Scientist: The target is RsmD, a bacterial methyltransferase that modifies guanine 966 of 16S rRNA.

Its sequence is: MRVIAGTLKGRKLHPLRGLRIRPTTDYLRESIFNILAPLAEGAVVLDLFAGTGSLGIEALSRGAASTVFVDNHPQAIKILVRNISTCLLQEQGTILKRDILHGLGFLKATGRAFDLVFVDPPYDKAFVKRTLHLLDDCGCIVQGARVVIEHSLRETLPQNVARLERTNERQHGKSLVSFYEFVL

The starting minibinder, 64 residues long, is: MKIKLPKIEGLDKDDEESIKLALEALSELYPVEIFEEFFEELKKMGIKSSEQFLKAFYKFVKKK

The two are predicted to dock like this:
């Protein structure tokens, strides 16, 4: 997997070894950022269930101001540290090992207000709706923030989750990508 | 190469585990001497989180 565009275009990312994971493909990542453009420029990004960090790193390559990467898996933390270090993103990237299911209160310590959020949890474990409610409640996302969710065809997401309103949905093979906006 | 993290008062277990995981990854990128020097500086810091630890480390190596 590689960075598609921006200042790090063509840079290869270290994969998660020994994990059964669904990597976001280069095509899916390109499609997401084509829809988001130009929102990545200057964005304060939150990458939940970050994995290798491919989405958050792509945003930084395209001019995002910062990314907070969150994952609970020990191997993901190791790969995130390696990828951020080798891409020289240490000043723009923050890595947190946290279990999101225990709440997003830890984000207050970052002092950041997020305007672009990626949500790419393990499929079919009912994490998506819970994570969207946690995002609504955390007080850390701005009005107009975009939330991008990758989920399975089997996980139907509602038009609204609290103050998050779906604005777009695209099918890519056996996956859906849903786009929400935080609307007061 | 094994890096021995000194005891840091006031860290919770999740932050300590995060730091150990980060050091495993960083030990492949930096020589052991960098960590030995950093740990001497770390004793003077009031590090309370893995985020503060990593920020302090990256600032330390940037001076090199």

What is the site like?

Colleague: It spans a target helix carrying I77, K78, V81 and R82, and a strand running from T94 to R98. The binder's helix 1 lies across both, while its helix 3 reaches target S85, Q90 and T94. All structures and binding changes here are computed predictions, not measurements.

Scientist: What happens with D15K, E51V and Y58L together?

Colleague: That variant underperforms the start in silico. Originally, binder D15 forms a salt bridge with target R98, E51 rests against target T94, and Y58 hydrogen-bonds to target S85 and touches Q90. The variant cannot be placed reliably. A lysine near R98 may be repelled, but no single edit can be blamed.

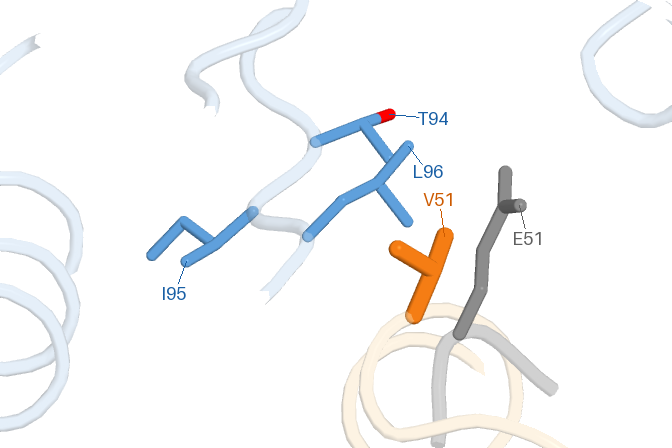
E51V near target T94, I95 and L96, with the variant laid onto the earlier pose, the old side chain gray, the new one orange and target residues blue. Throughout, dashed lines are the polar contacts of just the one model drawn; the text counts only contacts that most of the models share.

Scientist: And E17F, in helix 1?

Colleague: It also underperforms in silico, so the start remains the working design. Binder E17 lies against target K97 and pairs with its charge. Phenylalanine cannot make that salt bridge, a plausible cost, though the variant has no dependable pose to inspect.

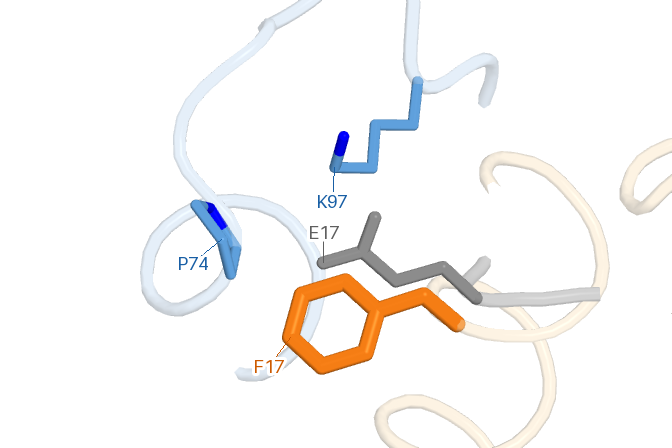
E17F beside target P74 and K97.

Scientist: What does A25V do?

Colleague: It outperforms the start by a wide margin in silico and becomes the working design. In helix 1, alanine touches target K78 and V81; valine keeps both and reaches R82. Its extra methyl groups probably fit more snugly against V81 and the hydrocarbon stems of the basic side chains.

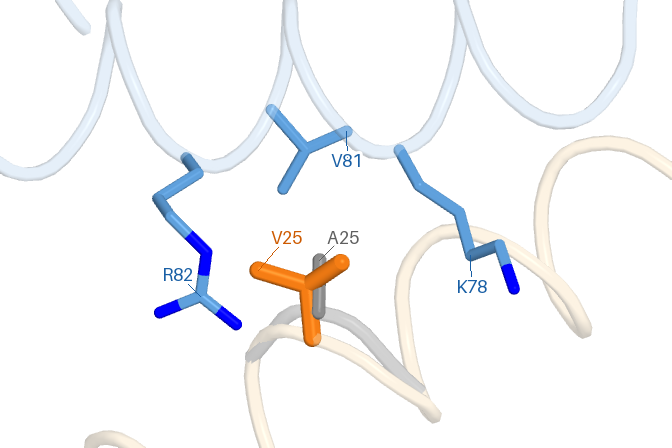
A25V with target K78, V81 and R82.

Scientist: How about S18F, on the same helix?

Colleague: This one outperforms the working design in silico and is kept. Serine only grazes target I77 and K97, whereas phenylalanine sits against I77, I95 and K97. Burying that nonpolar surface seems to outweigh the salt bridges lost elsewhere, from binder E51 to target R112 and binder K62 to target E91.

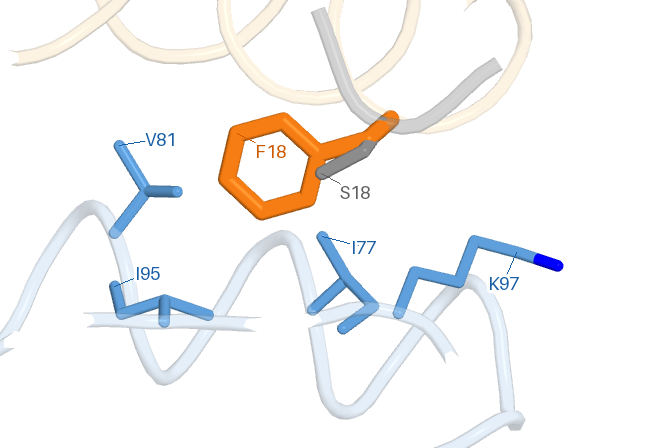
S18F with target I77, V81, I95 and K97.

Scientist: What comes of combining L5A, L54M and V61A?

Colleague: Together they outperform the working design in silico, and all three are carried forward. Binder position 5, in a loop, and 61, in helix 3, make no lasting target contact before or after. M54, also in helix 3, just brushes target V81, where leucine had no steady partner. These contacts don't explain the gain or single out an edit.

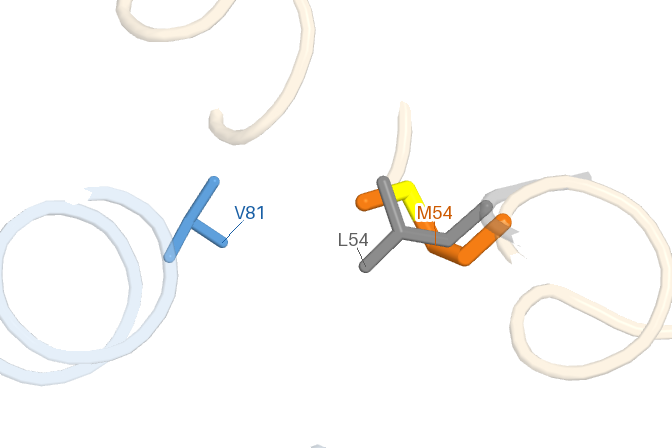
L54M near target V81.

Scientist: What about E28D?

Colleague: The variant is about level in silico, so E28 stays. Either acid at this helix 1 position forms a salt bridge with target R82, suggesting that the pairing tolerates a shorter side chain.

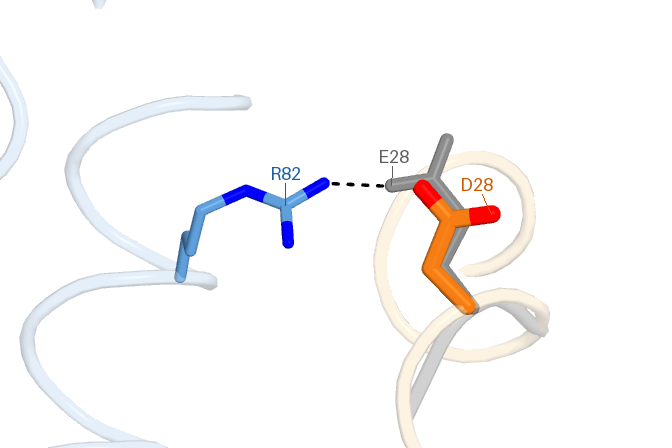
E28D beside target R82.

Scientist: How does A22L fare?

Colleague: It underperforms in silico and is dropped. Both residues contact target V81 from helix 1. With leucine, helix 3 even gains contacts: binder E51 hydrogen-bonds to target T94, M54 meets target I95, and K55 hydrogen-bonds to the backbone of target Q90. The added bulk may shift the fit, but the contacts don't account for the loss.

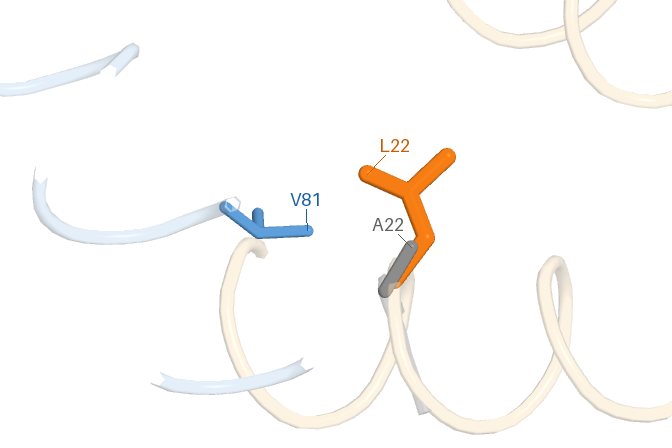
A22L beside target V81.

Scientist: And D12N, in the loop before helix 1?

Colleague: There is little change in silico, and the working design keeps D12. The aspartate forms a salt bridge with target R98, while the similarly shaped but neutral asparagine only skims it. The charge itself therefore looks dispensable here.

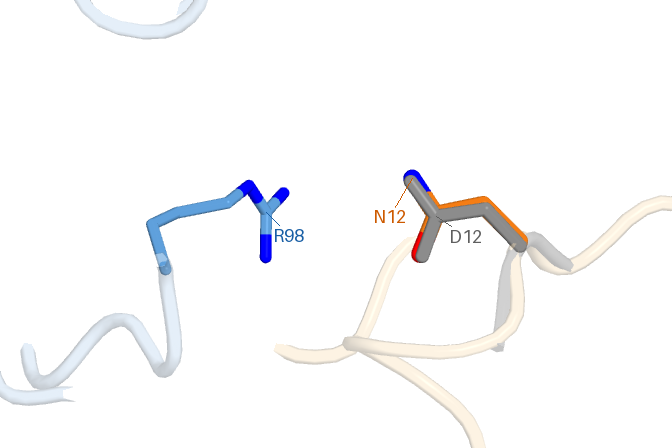
D12N near target R98.

Scientist: What happens with V25G?

Colleague: In silico it underperforms heavily. Valine's packing against target K78, V81 and R82 gives way to a hydrogen bond from the binder's backbone to R82. Binder E24 and L29 pick up contacts with target K78 and T86, respectively, but binder D12 and D14 lose target R98. Glycine probably leaves a gap and may loosen the helix.

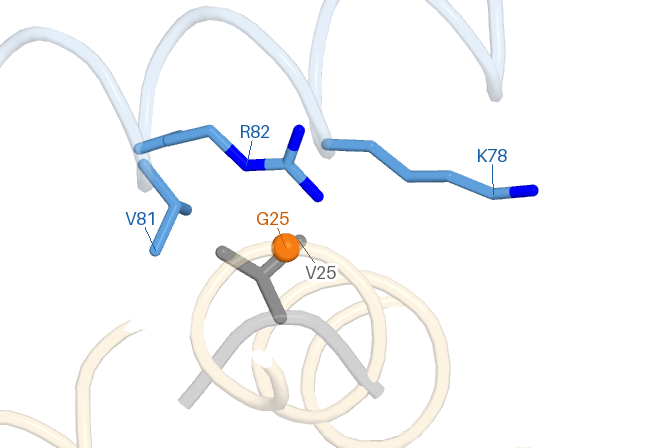
V25G with target K78, V81 and R82.

Scientist: And V25Q?

Colleague: That underperforms by a large margin in silico too, so valine stays. No trustworthy pose emerges. I infer that a longer, polar side chain is poorly suited to the spot beside target V81 that compact, nonpolar valine fills.

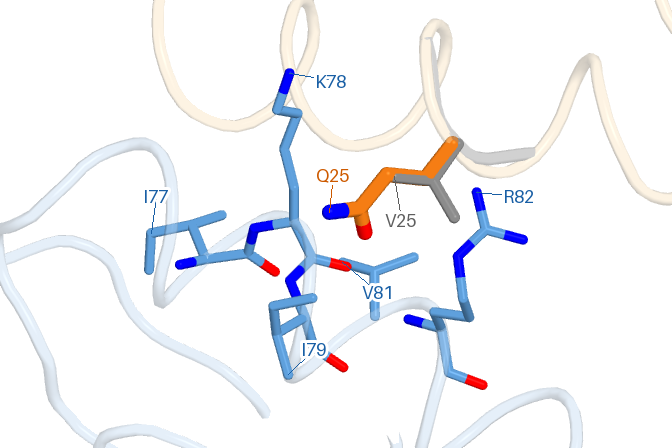
V25Q laid onto the earlier pose, with target I77, K78, I79, V81 and R82.

Scientist: What does E28H do?

Colleague: It underperforms the working design in silico and is set aside. The salt bridge to target R82 disappears, and the mostly neutral histidine finds no stable partner. Since aspartate keeps that bridge and holds level, negative charge appears to matter at binder position 28.

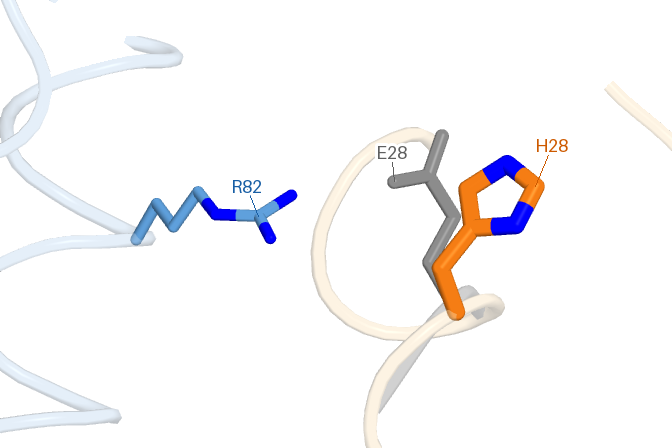
E28H with target R82.

Scientist: How about D14W, early in helix 1?

Colleague: It roughly matches the working design in silico and isn't adopted. Binder D14 forms a salt bridge with target K97 and leans on R98. Tryptophan spreads over target N72, K97, R98 and D99, so broader packing may offset the lost charge pair.

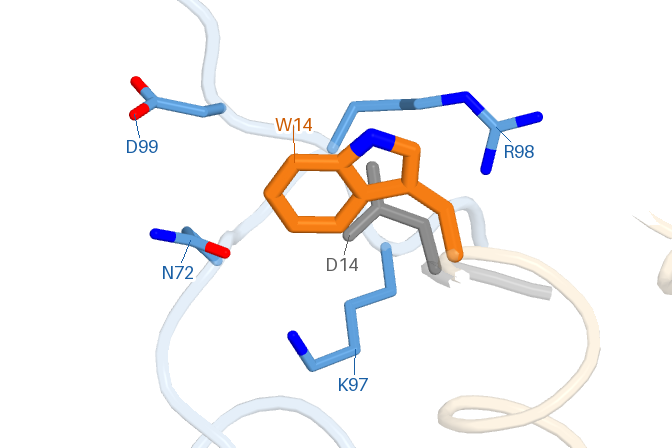
D14W with target N72, K97, R98 and D99.

Scientist: What about E16P, L21A and Y58L together?

Colleague: The combination underperforms severely in silico and is discarded. Beforehand, binder L21 nestles among target P74, I77, K78 and K97, Y58 engages target S85 and Q90, and E16 has no regular partner. The variant's placement is uncertain. Alanine could forfeit packing, leucine lacks tyrosine's hydrogen-bonding hydroxyl, and proline could disturb helix 1, but their effects can't be separated.

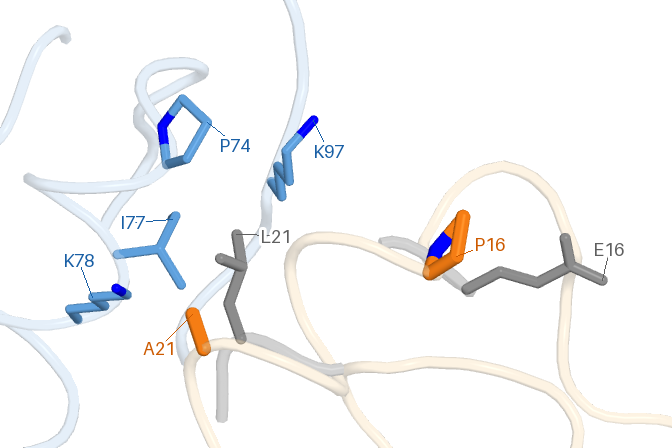
L21A and E16P, with target P74, I77, K78 and K97.

Scientist: What does D12A give?

Colleague: A variant that strongly underperforms in silico, so D12 remains. The salt bridge to target R98 goes, and alanine makes no consistent contact. Yet asparagine also loses the bridge and holds level. Perhaps aspartate and asparagine both support the loop's shape through their polar groups, though the contacts don't establish that.

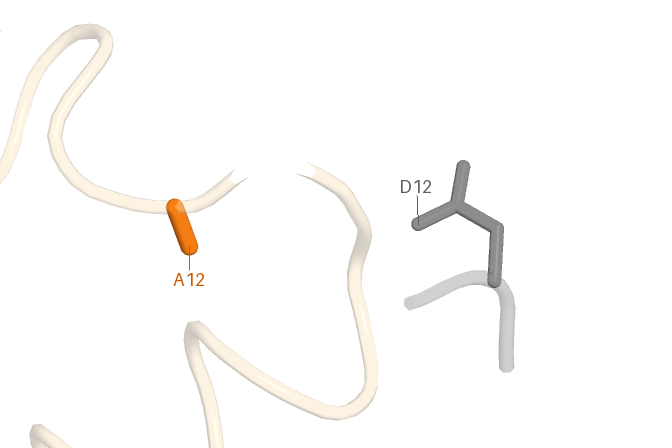
D12A, with the old binder laid onto the new pose.

Scientist: And A22T?

Colleague: Threonine underperforms alanine in silico and isn't kept. Both touch target V81, so the contacts offer no clear cause. Taken with leucine, the result suggests that binder position 22 has little room for anything larger.

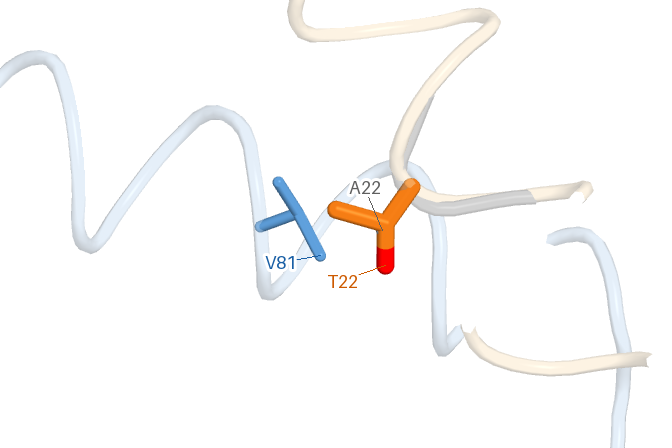
A22T beside target V81.

Scientist: How does D14Y fare?

Colleague: It comes out about even in silico, leaving D14 in place. Tyrosine trades the salt bridge with target K97 for packing along K97, R98 and D99 and a hydrogen bond to target H102, while binder A22 loses touch with target V81. As with tryptophan, gains and losses seem to cancel.

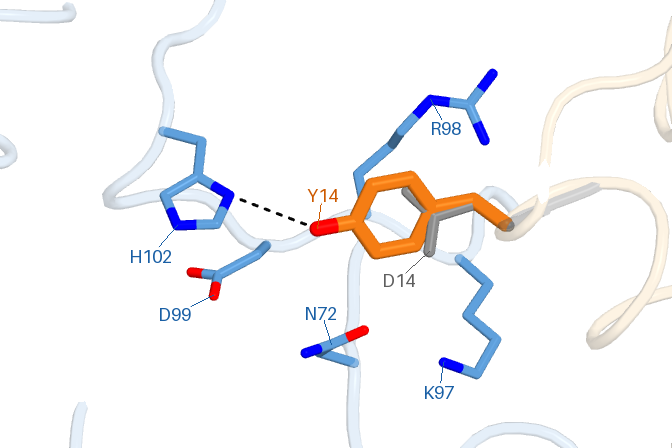
D14Y with target N72, K97, R98, D99 and H102.

Scientist: Which design is best overall?

Colleague: The one carrying L5A, S18F, A25V, L54M and V61A. It far outperforms the start in silico, and its interface is predicted with confidence.

Its sequence is: MKIKAPKIEGLDKDDEEFIKLALEVLSELYPVEIFEEFFEELKKMGIKSSEQFMKAFYKFAKKK

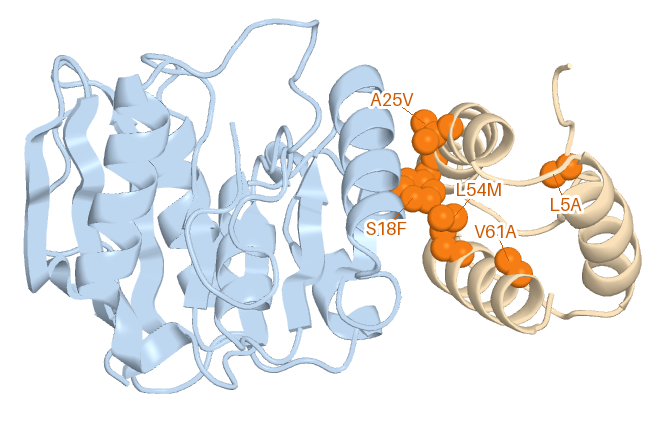
The final complex, with the target pale blue, the binder pale orange and side chains that differ from the start as orange spheres.

Scientist: So what does this target want from a binder?

Colleague: The predictions favor a nonpolar helix face over target I77, V81 and I95, edged with acids. On the binder, that means an aromatic ring at 18, a small alanine at 22 and a compact valine at 25, alongside L21 and L26. Around them, E17 pairs with target K97, and either acid at 28 pairs with target R82. Position 12 suits aspartate or asparagine, while 14 accepts aspartate, tryptophan or tyrosine.

Binder D15 and E24 add salt bridges to target R98 and K78, and helix 3 contributes E51 and Y58, though none of these, nor L21 or L26, is tested alone. The predictions argue against glycine or glutamine at 25, leucine or threonine at 22, alanine at 12, phenylalanine at 17 and histidine at 28. Extra contacts alone don't ensure better predicted binding; each side chain's size and chemistry need to suit its spot.